Designing a minibinder against a rubrerythrin domain protein

The target is a rubrerythrin diiron-binding domain-containing protein from the candidate division Zixibacteria: MSEDILKDKALLLKSAIKSEIDGFTFYDLLSRRTENADAKRRLENLRNDEARHRATLMDIYKKVVGGEIGALPEEGVGPLQKAFADGKLKKFNSEIEYINLAIDAELEAVKFYKEGADVIEDKGFKKIMIEMAEEEHGHYEILMAEREALSGNYFWFSSDGTSPMED

The starting design is a 66-residue minibinder: MRSAEEELEEVIETLSRYLEFLADSAKRISSPEDKAAFLRSNRSMLRFLLEFAEEEAEEARRERRR

In silico complex, binder last:
């Protein structure tokens, strides 16, 4: 394997690990600001999934890249890191604002893992990246449902497939 | 309804959990130099949590004056 390809994999995995650490912290913050016990539990589960993803990625790094991880990218990528850097999280007044950010972050995570799978030749590692993309998409669906519940409005997605969509 | 003082306590709990999570991650790294580099890479989140706590403390002070 050429050093250039190995460097790309290392950067990919380090970026993912950093994002999972940031995500873990974000979901912990959100869960503590959430009063509904069922919603809090779901958010704590998302937090715990991020911790599991971090552990899996660190293990994959050791197997695929080798050596020690060392420095991670100091600036994360995607909407979560921008929100931390801009201080927007400190100014959020409602759980819905946190959830909107989480939804954006999960969509970026899905894209990231799918793109990562495209550049990785190891079939086992590629499969794991695809599985992580699927898990992050599941997170997105959970967050969408949570946002609907927290809006306090009586907007419900119809069981017959029709939706009272906003234009 | 949570006061700013209660929010401050929750941010402190997140800070504690974050530091434990970082320590657990660093245990997977054997080289002291690489551990230090890893920890330094997480400065931005640590700064964010500390600034968040400071802002809640300031708001709590304002609430006590009301």
């Amino acid at each position: 394997m050429s050093e250039d390809i190995l460097k790309d994999k290392a950067l990919l995995l380090k970026s993912a690990i950093k994002s999972e650490i940031d995500g873990f912290t974000f979901y912990d913050l959100l869960s503590r600001r959430t009063e509904n016990a069922d919603a809090k539990r779901r958010l704590e589960n998302l937090r715990n999934d991020e911790a599991r993803h971090r552990a899996t990625l660190m293990d994959i790094y050791k197997k695929v890249v080798g050596g020690e991880i060392g420095a991670l990218p100091e600036e994360g990528v995607g909407p979560l890191q921008k929100a931390f850097a801009d201080g927007k999280l400190k100014k959020f007044n409602s759980e819905i604002e946190y959830i909107n950010l989480a939804i954006d972050a999960e969509l970026e995570a899905v894209k990231f893992y799918k793109e990562g799978a495209d550049v990785i030749e190891d079939k086992g590692f590629k499969k794991i990246m695809i599985e992580m993309a699927e898990e992050e998409h599941g997170h997105y669906e959970i967050l969408m449902a949570e946002r609907e519940a927290l809006s306090g409005n009586y907007f419900w997605f119809s069981s017959d497939g029709t939706s009272p969509m906003e234009d | 309804m949570r006061s700013a003082e209660e929010e401050l306590e929750e941010v402190i709990e997140t800070l504690s959990r974050y530091l434990e999570f970082l320590a657990d991650s660093a245990k997977r790294i054997s080289s002291p130099e690489d551990k230090a580099a890893f920890l330094r890479s997480n400065r931005s989140m640590l700064r964010f949590l500390l600034e968040f706590a400071e802002e809640e403390a300031e708001e709590a002070r304002r609430e006590r004056r009301r």

The binder has two helices joined by a loop. The first lies along target helix residues that include I21, F24, T25, D28, R32 and R54, and the loop reaches target M58 and E68. The second helix runs from the target loop around L72 past F84 to K90. All structures and binding effects described here are computed, and none is measured. Each variant is made from, and compared with, the working design, meaning the best one so far.

We begin with Y to F at position 18, in the first helix, where the tyrosine rests against target T25. The variant is a better predicted binder. Phenylalanine keeps that contact and lacks only the hydroxyl, so a plausible reading is that the spot suits a nonpolar ring with no polar group to bury. F18 enters the working design.

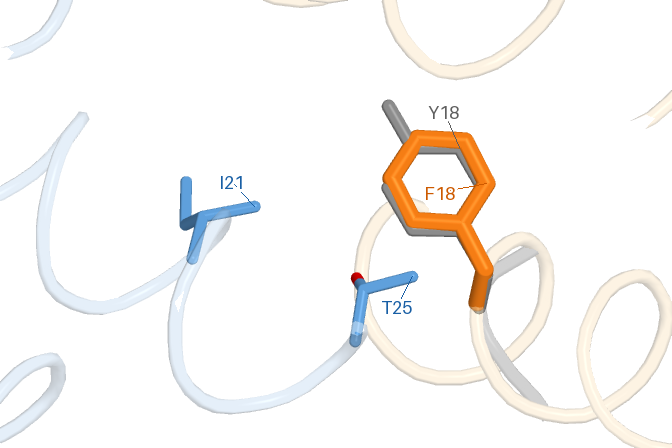
Y to F at position 18 beside target I21 and T25, with the old side chain gray, the new one orange and target residues blue. Throughout, dashed lines are the polar contacts of just the one model drawn; only those that persist from model to model count as bonds in the text.

Next come F to L at position 38 and E to T at position 51, both in the second helix. F38 lies against target I21 and L72, and E51 forms a salt bridge with target K90. Computed binding goes down sharply. Leucine only grazes the ring's former partners, and threonine makes no lasting contact. Lost hydrophobic packing is a likely cause, though the two changes cannot be separated.

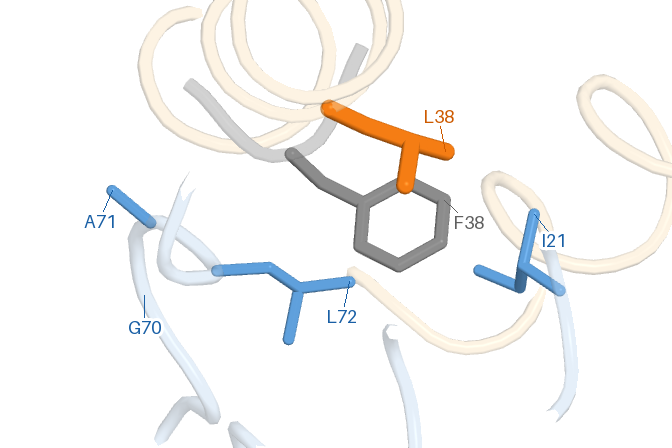
F to L at position 38, with target I21, G70, A71 and L72.

R to K at position 2 alters a residue that hydrogen bonds to the backbone of target R32. Predicted binding is about the same. Lysine keeps the bond, and its nearness to the like-charged target K40 has no evident cost. The working design keeps R2.

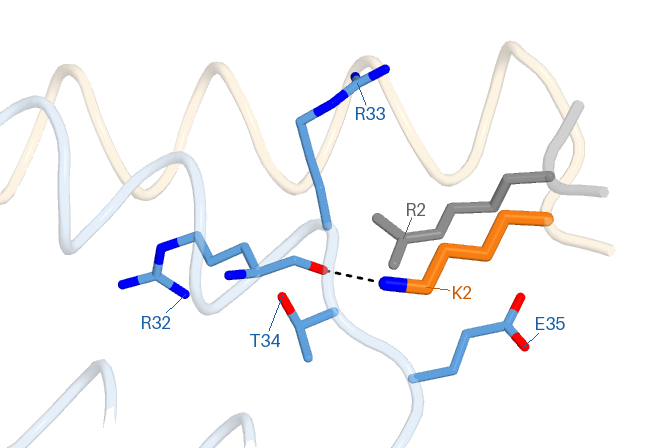
R to K at position 2, with target R32, R33, T34 and E35.

The next variant pairs E to L at position 10 with A to E at position 37. E10 has a salt bridge with target R32, and A37 touches target A71. Computed binding holds steady. Leucine lies along target R32 and R33, while glutamate still meets A71. Binder E13 now bridges to R32, which may make up for the lost pair. Neither change is kept.

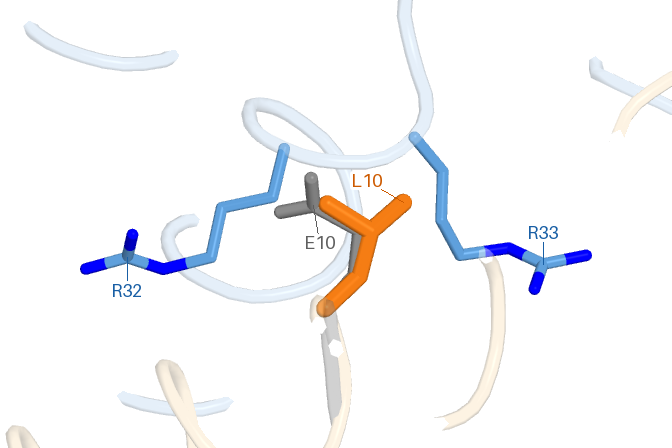
E to L at position 10, with target R32 and R33.

F to W at position 18 enlarges the ring that sits on target T25. The result is a poorer predicted binder. Tryptophan still touches T25, so the contacts alone do not explain the drop. Since tyrosine also trails phenylalanine, the space may favor a compact ring without polar atoms.

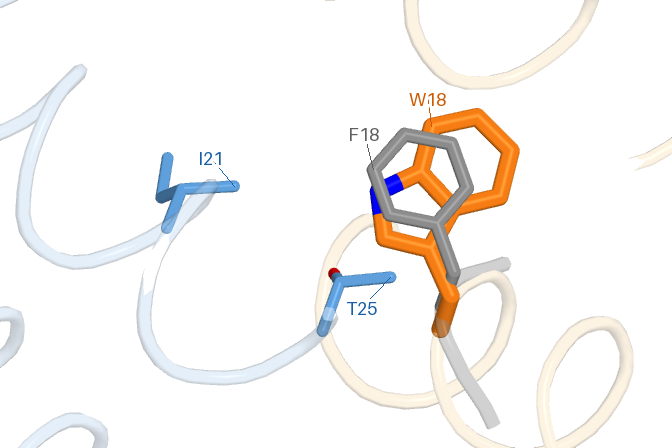
F to W at position 18, with target I21 and T25.

With E to M at position 7, the residue replaced forms a salt bridge with target R33. Predicted binding is essentially unchanged. Methionine leans on the same arginine, and the bridge from binder E51 to target K90 also disappears, suggesting that neither charge pair is essential. E7 stays.

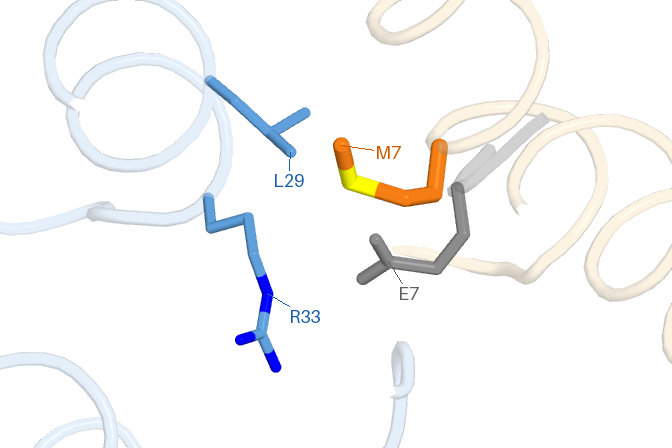
E to M at position 7, with target L29 and R33.

Now take M to F at position 45, where the methionine sits among target D22, T25 and F84. Predicted binding is much weaker. Phenylalanine retains these neighbors and adds target F26, a reminder that an added contact need not mean a better fit. A flexible methionine can probably follow the shape of this hollow where a rigid ring crowds it.

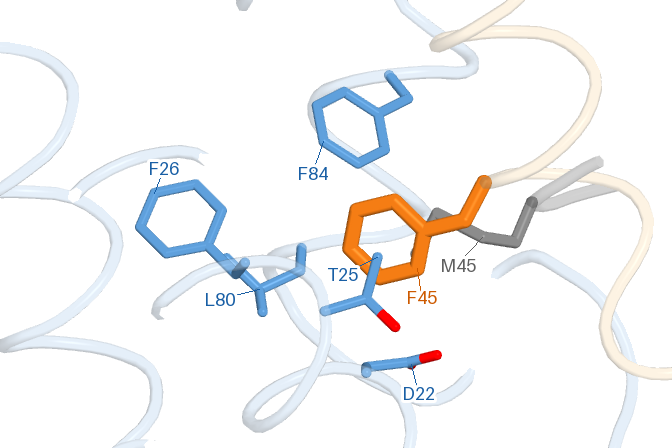
M to F at position 45, with target D22, T25, F26, L80 and F84.

Another variant combines F to W at position 18 with D to H at position 24. F18 contacts target T25, and D24 forms a salt bridge with target R54. Computed binding falls a long way. Tryptophan now hydrogen bonds to T25, histidine finds no stable partner, and binder R28 loses contact with target A55, M58 and K62. The drop exceeds that for tryptophan alone, so histidine probably adds to the damage.

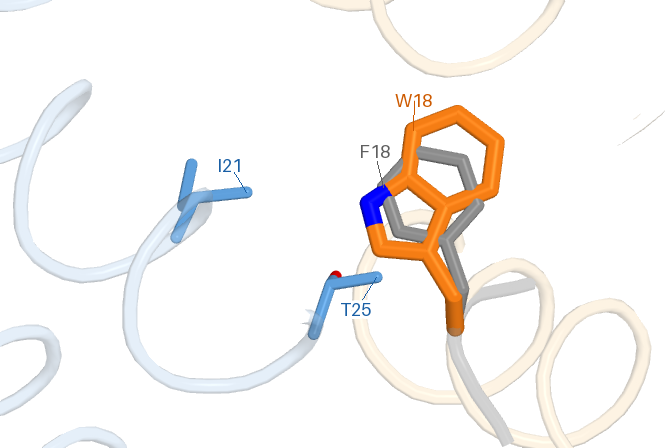
F to W at position 18, made together with D to H at position 24, with target I21 and T25.

F to Y at position 21 comes with E to M at position 51. F21 nestles among target I21, F24, A51 and R54, while E51 pairs with target K90. This is a far poorer predicted binder. Tyrosine holds on to I21 alone, the bridge from binder D24 to target R54 breaks, and methionine just brushes target L89. Because the K90 bridge has been lost before without cost, suspicion falls on a hydroxyl that the pocket cannot accommodate, although this is not isolated.

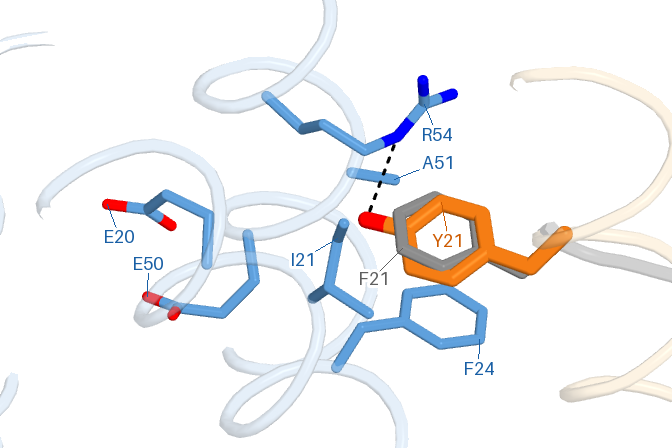
F to Y at position 21, with target E20, I21, F24, E50, A51 and R54.

Consider D to E at position 24 together with S to D at position 30, in the loop. D24 bridges to target R54, and S30 hydrogen bonds to target E68 through both backbone and side chain. Computed binding hardly moves. Glutamate scarcely reaches R54, and aspartate keeps the backbone bond while placing a negative charge near E68. The R54 bridge thus seems dispensable, and its loss may not be what made histidine costly at position 24. Neither change is carried forward.

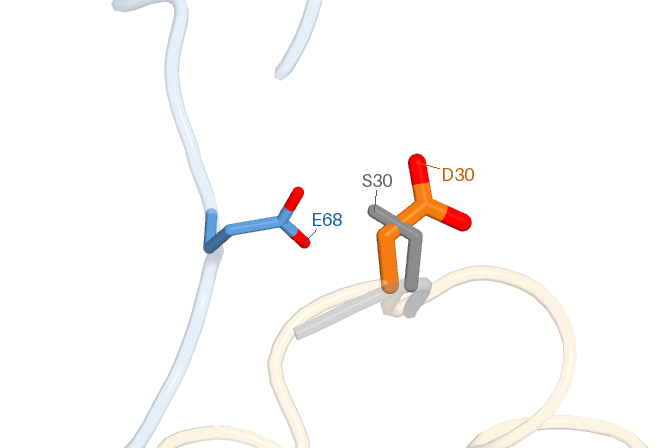
S to D at position 30, with target E68.

The following pair is I to Y at position 29 and A to F at position 37. I29, in the loop, touches target M58, and A37 touches target A71. Predicted binding is far weaker. Tyrosine leaves M58 for target I69 and G70, hydrogen bonding to the G70 backbone, while phenylalanine remains on A71. Either large ring could be disturbing the fit against this target loop.

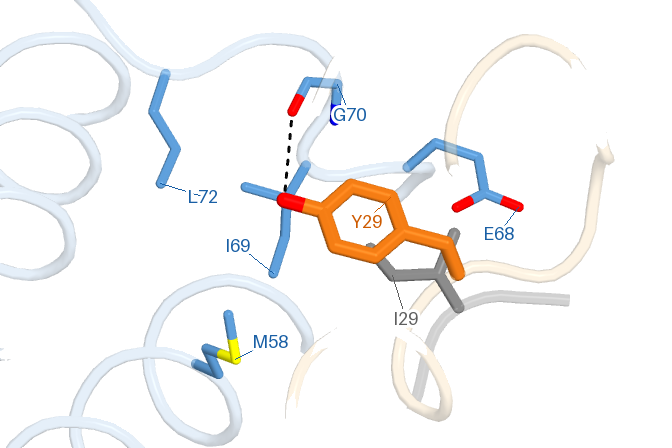
I to Y at position 29, with target M58, E68, I69, G70 and L72.

F to D at position 52 replaces a ring that lies against target L29, R33 and K90. Computed binding drops steeply. Aspartate makes only glancing contact with K90, despite their opposite charges. The position evidently needs nonpolar bulk to cover the leucine and the aliphatic stems of the basic residues.

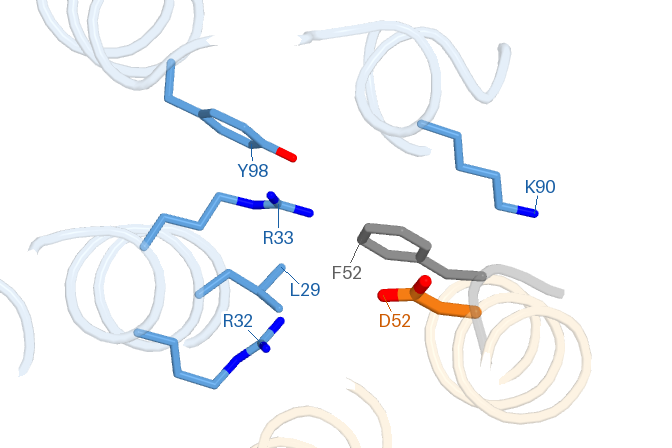
F to D at position 52, with target L29, R32, R33, K90 and Y98.

S to N at position 30 revisits the serine that hydrogen bonds to target E68. The variant is neither a better nor a poorer predicted binder. Like aspartate, asparagine keeps only the backbone bond, so the side-chain bond appears optional. S30 remains.

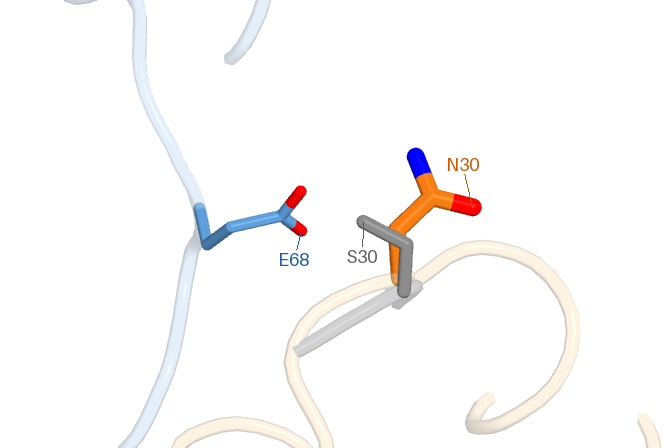
S to N at position 30, with target E68.

I to L at position 29 is now joined by F to L at position 38. I29 contacts target M58, and F38 contacts target I21 and L72. The outcome is a much poorer predicted binder. The leucine at 29 shifts to target I69, the one at 38 reaches only L72, and the second helix loses contacts with target K90. Both changes preserve hydrophobicity, so shape is the likelier problem, at either position or both.

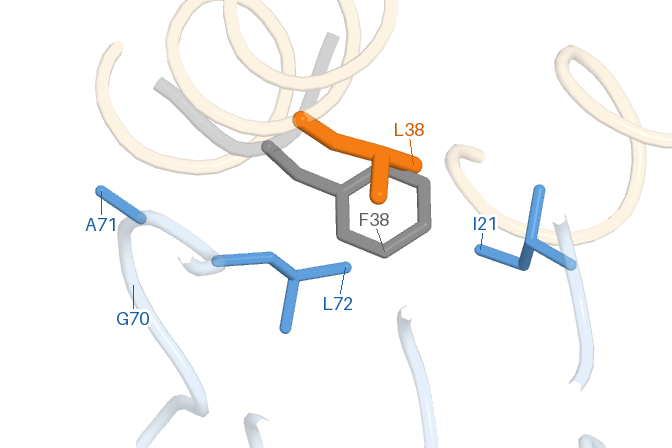
F to L at position 38, made together with I to L at position 29, with target I21, G70, A71 and L72.

In the next variant, E to A at position 13 accompanies F to S at position 38. E13 rests on target R32, and F38 spans target I21 and L72. Predicted binding is weaker by a wide margin. Alanine still touches R32, but serine loses both partners and only skims target A71. Every replacement of F38 has fared badly, which points to a need for the ring, although each came with a second change.

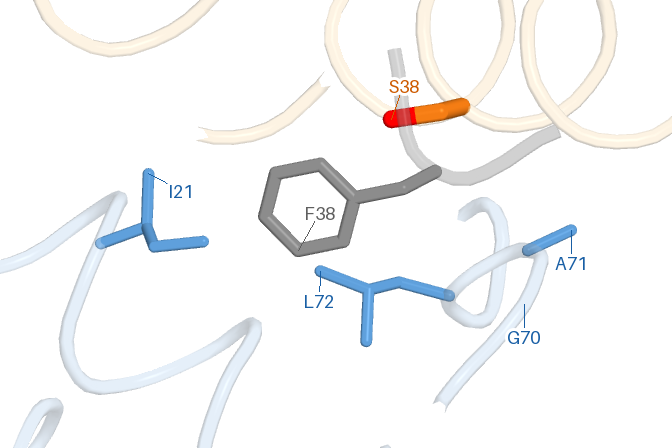
F to S at position 38, with target I21, G70, A71 and L72.

Then we have F to L at position 21 and R to Y at position 28. F21 contacts target I21, F24, A51 and R54. R28 lies on target A55 and M58, makes a backbone hydrogen bond with target K62, and sits near the like-charged target R54. Computed binding goes up. Leucine keeps all of the ring's neighbors, and tyrosine settles against target M58 and D59. Relief of charge repulsion may help, as may an easier fit at position 21, but neither change can take the credit alone. Both join the working design.

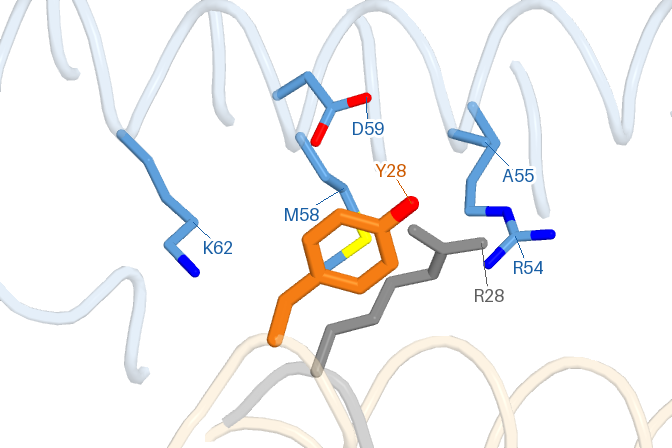
R to Y at position 28, with target R54, A55, M58, D59 and K62.

The best design overall carries F18, L21 and Y28, and it is a better predicted binder than the start, with a confidently modelled interface: MRSAEEELEEVIETLSRFLELLADSAKYISSPEDKAAFLRSNRSMLRFLLEFAEEEAEEARRERRR

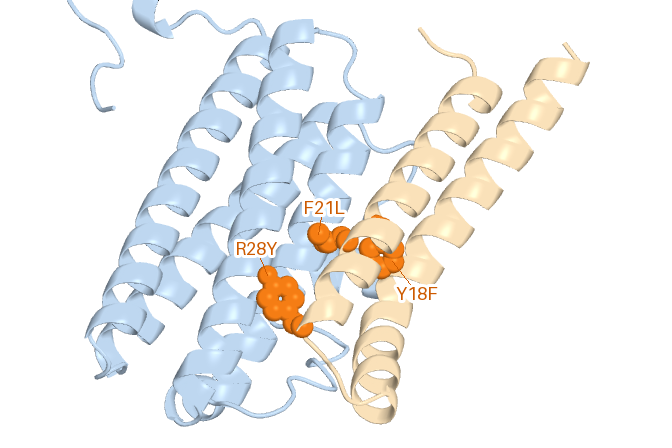
The final complex, with the target pale blue, the binder pale orange and side chains that differ from the start as orange spheres.

For this target, the predictions favor a well-fitted nonpolar core. The clearest preferences are phenylalanine at binder position 18 against target T25, flexible methionine at 45 beside target F84, and a hydrophobic ring at 52 over target L29 and K90. Paired changes also support phenylalanine at 38 between target I21 and L72, isoleucine at 29, and leucine at 21 together with tyrosine at 28 near target R54 and M58. Positions 2, 7, 10 and 30 tolerate the substitutions tried, and individual salt bridges seem to matter less than packing.

The predictions argue against tyrosine or tryptophan at 18, phenylalanine at 45 and aspartate at 52. With less certainty, they also discourage smaller side chains at 38, tyrosine at 21, histidine at 24, and large rings at both 29 and 37.